# Side-chain recognition between a minibinder and ribosomal protein bS6

The target was small ribosomal subunit protein bS6 from Bacillota.

Target sequence: MVNKYESIFIISPEVSEDDTKAIVEKIKGVIESHGQLESIDEWGKRKLAYPIKYHNEGYYVLVNFSSEPNFPHELERMYKITDGIIKNIIIKKDK

Starting minibinder: DDSGNWSPAQLQQFIDAMRGATAHLYRQYRRAVRAGESPRVARRRYLRRVRLARALFFRDDPRFGRAVERAAARQ

Structure prediction before any mutation:
Amino acid sequence: MVNKYESIFIISPEVSEDDTKAIVEKIKGVIESHGQLESIDEWGKRKLAYPIKYHNEGYYVLVNFSSEPNFPHELERMYKITDGIIKNIIIKKDK
Amino acid sequence: DDSGNWSPAQLQQFIDAMRGATAHLYRQYRRAVRAGESPRVARRRYLRRVRLARALFFRDDPRFGRAVERAAARQ
């Protein structure tokens, strides 16, 4: 059973441009290994709705993907253990 | 509802962040329609992504998460 998901993750502004790119590619690879990456939209640096780890900005990335239902839990774990990712959400898309 | 305990600075930061995210997503919506996508389909995607951006910050705070989910359900 394959479901569609949408996710945003935020990378710390302390992360260099090169390391930001590396994080984005790492997450793309994780998604492609467990499902299908449908789109990626890098919003860039934007204000946070509240401070996170003493930062008021972050680099926002939005991804759409499809996968089996157990993968979003693994993706959330990967977000939490990836240095530089300071916030995330994953939502199953419904009609 | 403890959302009334937000300081003026916290409220302004929230407004600025949501305004910026919404503006970005609105430009994407406009580009999609100009490129020939159905306005209804593009609008639905835009609104879903605005709700996702709101939920990003409020899901881990039960007070904010409930408020965002209630607002989304009214749309």

All structures and binding outcomes here are a computer model's predictions about the interface, not measurements.

## The target's strands and the binder's loop

The first candidate, L25Y, was predicted to weaken binding greatly. Leu25, in the binder's first helix, had rested against Trp43 on a target strand. With tyrosine there, the binder could not be placed reliably, perhaps because the larger, more polar ring did not fit beside the tryptophan.

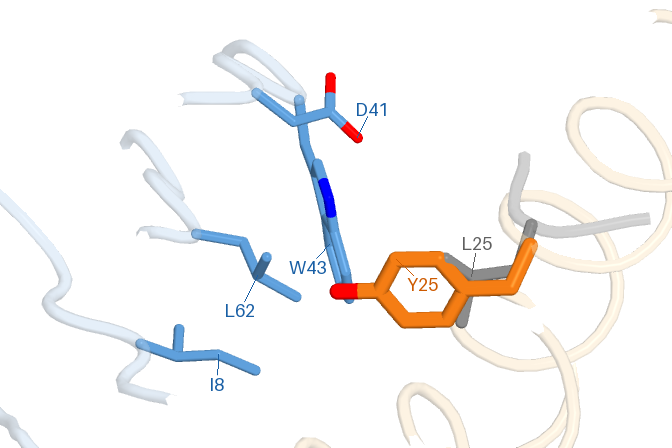
L25Y overlaid on the earlier pose near target Asp41, Trp43 and Leu62, with the old side chain gray, the new one orange and target residues blue. Here and below, any dashes link polar atoms that lie close in one sampled model; the text follows the consensus of the predictions, so the two can differ.

L52F+F57I also brought a large loss of predicted binding. In the binder's second helix, Leu52 had lain among target Ile8, Ile89 and Ile91, while Phe57 met target Ile10, Tyr60 and the Leu48–Tyr50 loop. No dependable pose emerged. Both replacements were hydrophobic, suggesting that shape mattered at one or both sites.

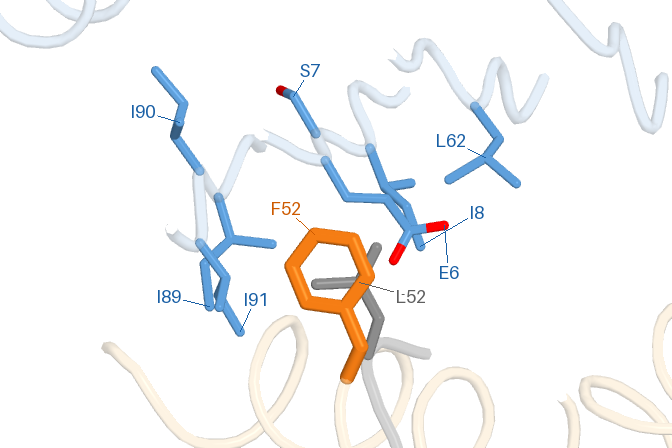
L52F beside target Glu6, Ile8, Ile89 and Ile91.

R59V+D61R was predicted to strengthen binding greatly, and it replaced the start as the working design. In the binder's loop, Val59 only grazed target Ile89, which arginine had leaned against, while Arg61 reached target Tyr50 from a previously unengaged position. Arginine can lie favorably against an aromatic ring, but neither edit was tested alone.

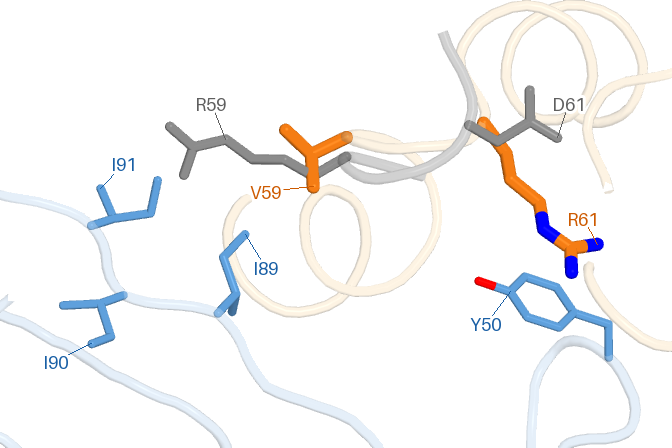
R59V+D61R with target Tyr50, Ile89 and Ile91.

On this background, L25Y+L52R sharply weakened predicted binding. It replaced the leucines facing target Trp43 and the isoleucine cluster, and the binder's placement became uncertain. Burying a charge among isoleucines is usually costly, although L25Y had already been damaging by itself.

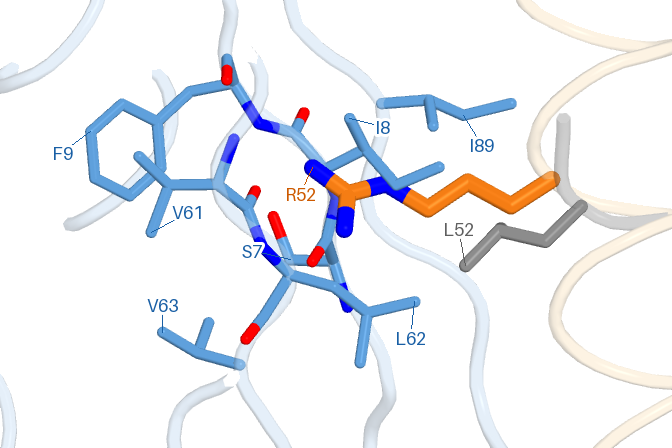
L52R overlaid on the earlier pose near target Ile8, Leu62 and Ile89.

R49V+F57E was likewise predicted to weaken binding severely. Binder Arg49, in the second helix, had formed salt bridges with target Glu6 and Asp41, which valine cannot do. Glutamate at 57 put a charge where a ring had occupied a largely nonpolar site. Either edit might explain why no credible complex appeared.

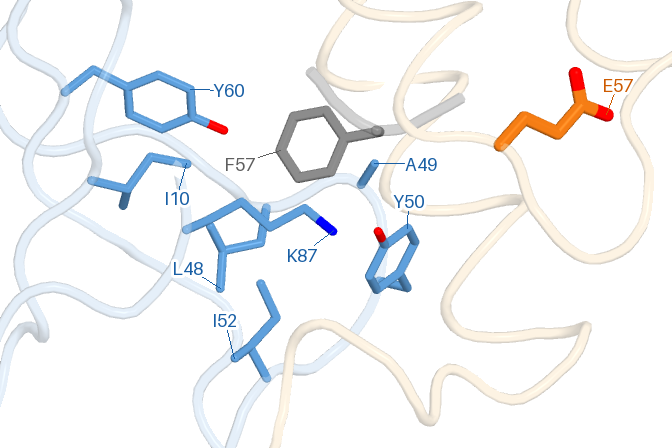
F57E overlaid on the earlier pose near target Ile10, Tyr50 and Tyr60.

## Around target Trp43 and the charged rim

A21L+A53V strengthened predicted binding and was carried forward. Ala21 in the binder's first helix had only brushed target Trp43 and Arg46, whereas leucine settled against target Trp43 and Tyr60. On the second helix, Val53 kept alanine's contact with Trp43. The added nonpolar bulk plausibly filled spare room, although binder Leu56 lost touch with target Tyr60.

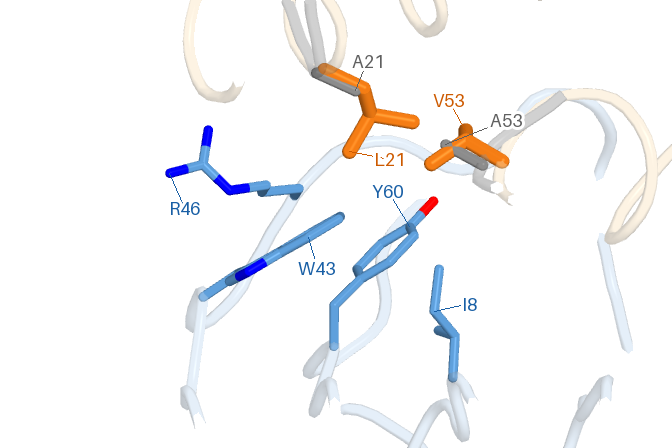
A21L+A53V with target Ile8, Trp43, Arg46 and Tyr60.

D60N+F64M left predicted binding about the same and was not kept. The binder's loop lost the salt bridge from Asp60 to target Lys87, and its third helix lost Phe64's contact with target Tyr50. Binder Arg61 also left that tyrosine, while binder Trp6 and Phe14 reached it. Either these gains compensated or the lost contacts contributed little.

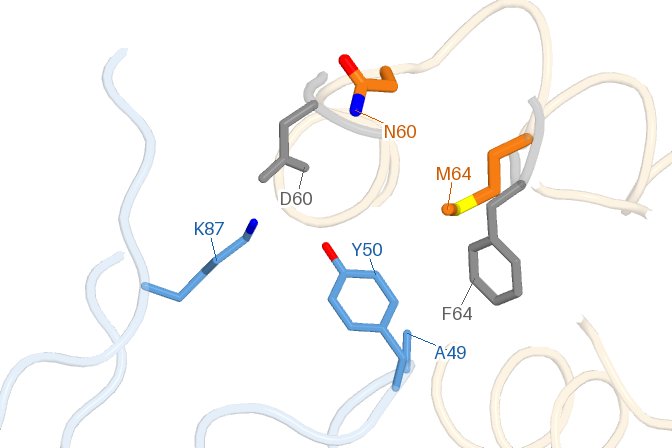
D60N+F64M with target Ala49, Tyr50 and Lys87.

With Q28Y+R48K, binding was predicted to weaken. Binder Gln28 had hydrogen-bonded to target Asp41, which tyrosine merely skimmed. Binder Arg48 had formed a salt bridge with target Glu6, but lysine found no lasting partner. Keeping the positive charge was therefore not enough to keep that contact.

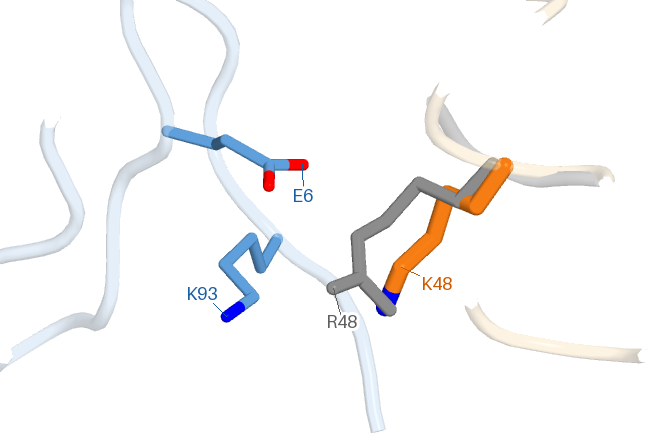
R48K beside target Glu6 and Lys93.

H24R+L56M produced a steep fall in predicted binding. Binder His24 had lain against target Trp43 and hydrogen-bonded to target Arg46. Arginine gained a salt bridge with target Asp41, but lost the hydrogen bond and brought like charge close to Arg46. In the second helix, Met56 kept most of leucine's contacts, exchanging target Asn88 for Tyr60. Repulsion may have contributed, though the contacts did not clearly explain so large a loss.

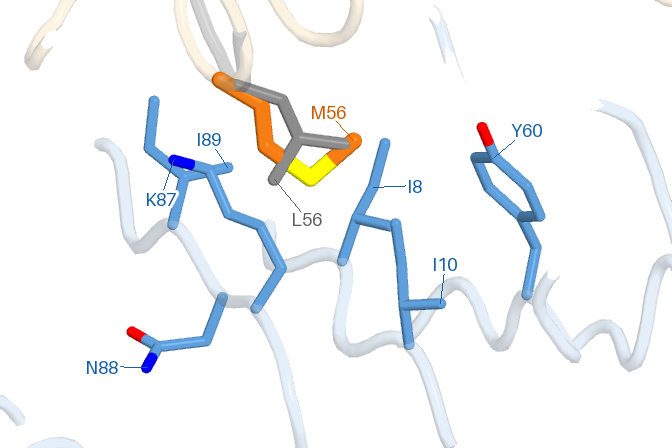
L56M among target Ile8, Ile10, Tyr60 and Ile89.

## Along the binder's second helix

L56I+F57Y was predicted to weaken binding. Binder Ile56 touched the same target residues as leucine had. Tyr57 formed hydrogen bonds to target Tyr60 and the Ala49 backbone, but gave up phenylalanine's packing against target Ile10 and Tyr60 and the backbone hydrogen bond to Tyr50. The new polar contacts may not have repaid those losses.

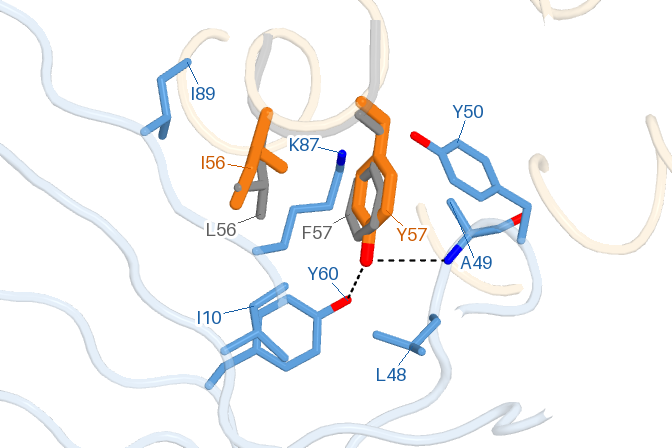
L56I+F57Y with target Ile10, Ala49, Tyr60 and Ile89.

For F57K+D60S, predicted binding was far weaker. The binder lost both the ring beside target Ile10 and the acid paired with target Lys87, and its orientation was unresolved. Because losing that salt bridge had been tolerated earlier, lysine in the nonpolar site was the likelier cause.

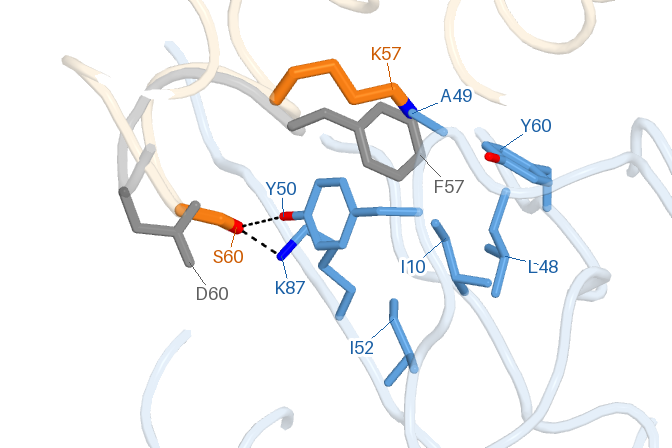
F57K+D60S near target Ile10, Tyr50, Tyr60 and Lys87.

L52W+V53W weakened predicted binding drastically. Binder Leu52 had fitted against the target's isoleucines, and Val53 against target Trp43. No reliable arrangement was found, and two adjacent tryptophans were probably too bulky to let the helix sit on the strands.

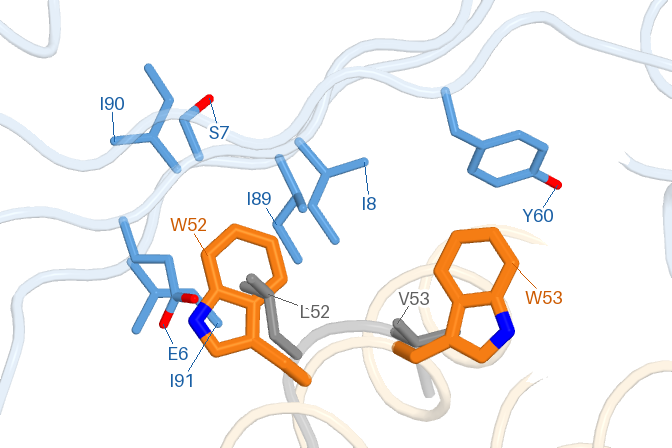
L52W+V53W near target Ile8, Tyr60, Ile89 and Ile91.

R48M+F57M was expected to weaken binding. Binder Met48 could not replace arginine's salt bridge with target Glu6, and Met57 retained only target Ala49 from phenylalanine's partners. A flexible chain seemed a poor substitute for the broad ring, though the missing salt bridge could also have been responsible.

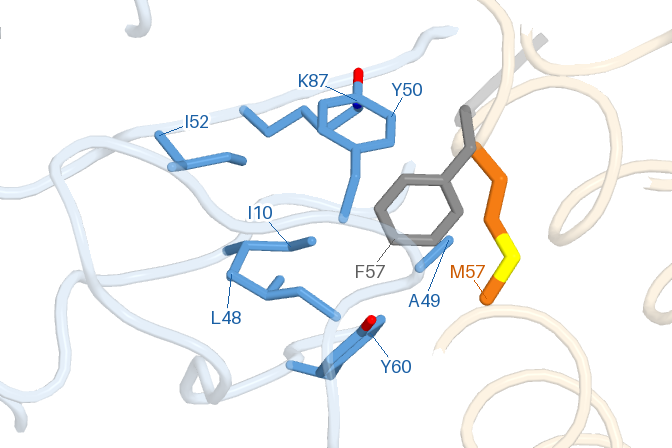
F57M near target Ile10, Ala49, Tyr50 and Tyr60.

Predicted binding dropped heavily with L52H+F57I. Polar histidine replaced the leucine facing the target's isoleucine cluster, and a shorter, branched side chain replaced the ring spanning target Ile10 and Tyr50. Both were plausible mismatches, but the pose was too uncertain to reveal new contacts.

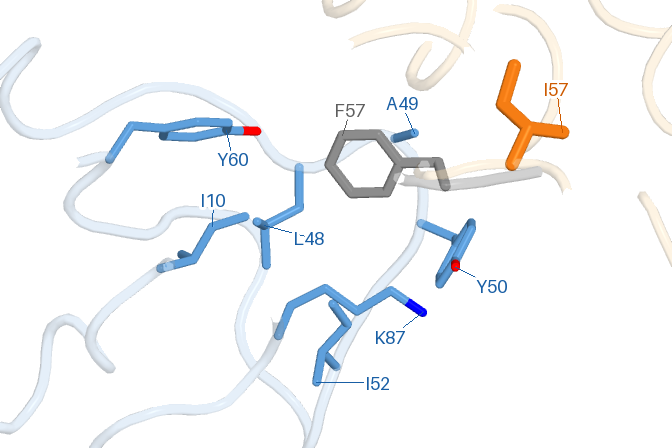
F57I overlaid on the earlier pose near target Ile10, Leu48, Tyr50 and Tyr60.

## The target's Ala49 loop and the interface edges

The single edit F14A was predicted to strengthen binding greatly and entered the working design. Phe14, in the binder's first helix, had touched target Ala49. Alanine kept that contact and added a hydrogen bond between the two backbones. Binder Gln13, Ala17 and Phe58 also gained contacts with target Tyr50, Leu48 and Ala49, respectively. Removing the ring apparently let the helix and the target's loop draw closer.

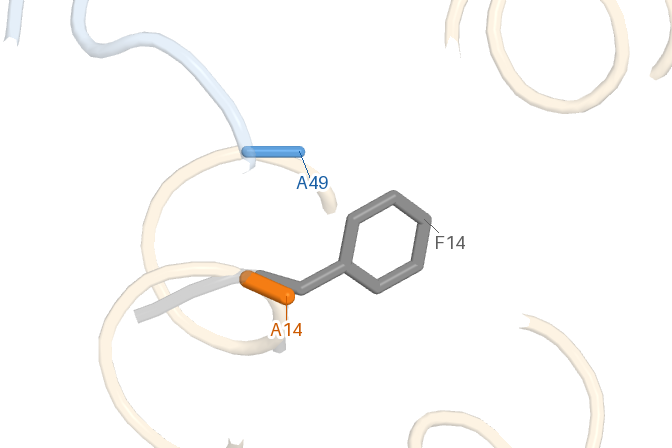
F14A beside target Ala49.

R49E+A55L weakened predicted binding. Binder Glu49 still touched target Leu62, but lost arginine's salt bridge with target Glu6, which an acid would tend to repel. Nearby in the second helix, Leu55 made only glancing contact with the target's isoleucines, much as alanine had. The bridge from binder Asp60 to target Lys87 also disappeared. Charge reversal seemed the more likely cause.

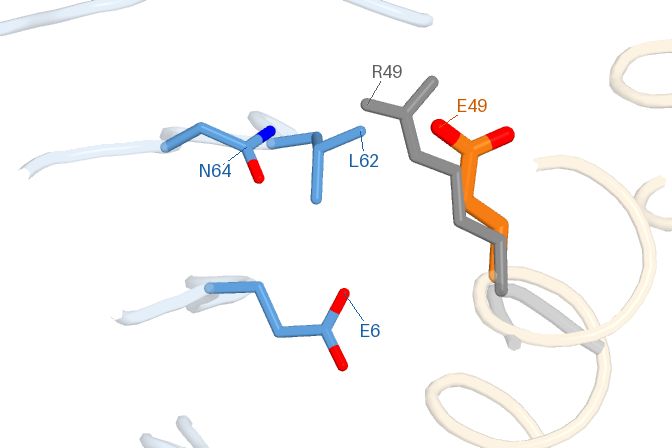
R49E with target Glu6, Leu62 and Asn64.

A14V, too, was predicted to weaken binding. Valine stayed against target Ala49 but lost the backbone hydrogen bond, and binder Gln13 lost its bond to the backbone of target Leu48. Even a modest branched side chain appeared to obstruct the close approach that alanine allowed.

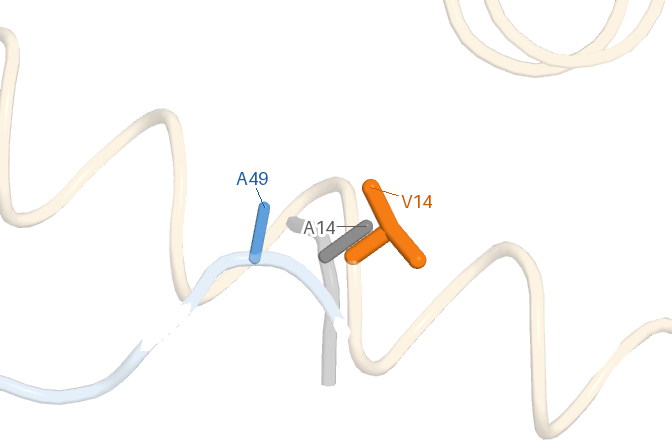
A14V beside target Ala49.

H24Y+A55M made little difference to predicted binding and was set aside. Binder Tyr24 lay against target Trp43 and Arg46 without histidine's hydrogen bond, and binder Gln28 lost its bond to target Asp41. Binder Met55 reached target Ile91, a nonpolar gain that may have offset those losses.

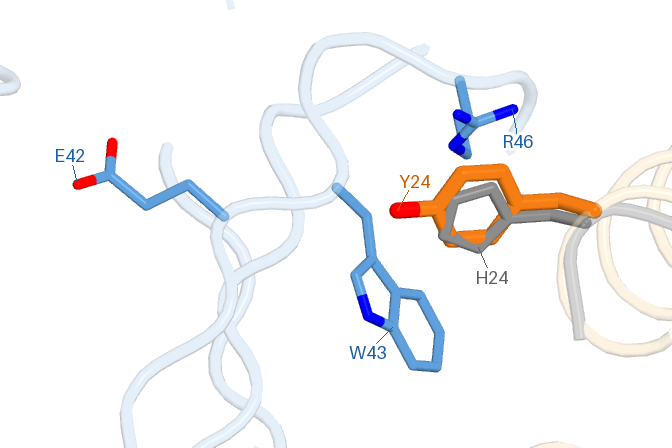
H24Y with target Glu42, Trp43 and Arg46.

Q10R left predicted binding essentially unchanged and was not adopted. This first-helix position of the binder traded a faint contact with target Ala49 for one with target Pro51, suggesting that it was too peripheral to matter much.

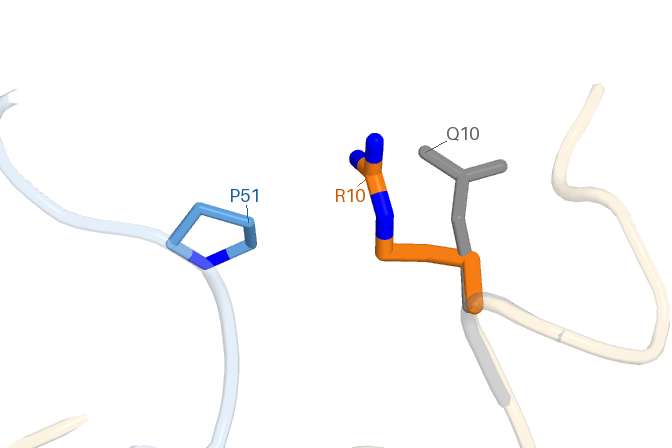
Q10R beside target Pro51.

## The interface as a whole

The highest-ranked design carried F14A+A21L+A53V+R59V+D61R and was predicted to bind far more strongly than the start, with a confidently modelled interface.

Final sequence: DDSGNWSPAQLQQAIDAMRGLTAHLYRQYRRAVRAGESPRVARRRYLRRVRLVRALFFVDRPRFGRAVERAAARQ

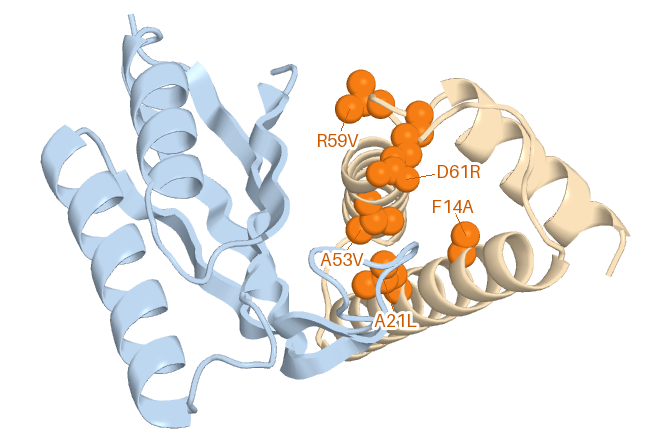
The final complex, with the target pale blue, the binder pale orange and side chains that differ from the start as orange spheres.

The predictions favored a binder with a closely fitted nonpolar core: Leu52 and Leu56 over the target's isoleucines, Phe57 between target Ile10, Tyr60 and the Leu48–Tyr50 loop, and Leu21, Leu25 and Val53 around target Trp43. Tyrosine at binder position 25 was strongly disfavored. Every candidate replacing Leu52 or Phe57 also fared worse, although each carried a second edit.

Beside target Ala49, the predictions favored a small residue at binder position 14, where alanine outranked both valine and phenylalanine and allowed the backbones to bond. At the rim, they supported keeping binder Arg48 and Arg49 opposite target Glu6, and a neutral ring at position 24 beside target Arg46. Val59 and Arg61 were favored as a pair in the binder's loop, while its Asp60 salt bridge appeared dispensable. The features to avoid were charges or oversized rings in the core, like charges facing each other at the rim, and bulk where the two backbones met.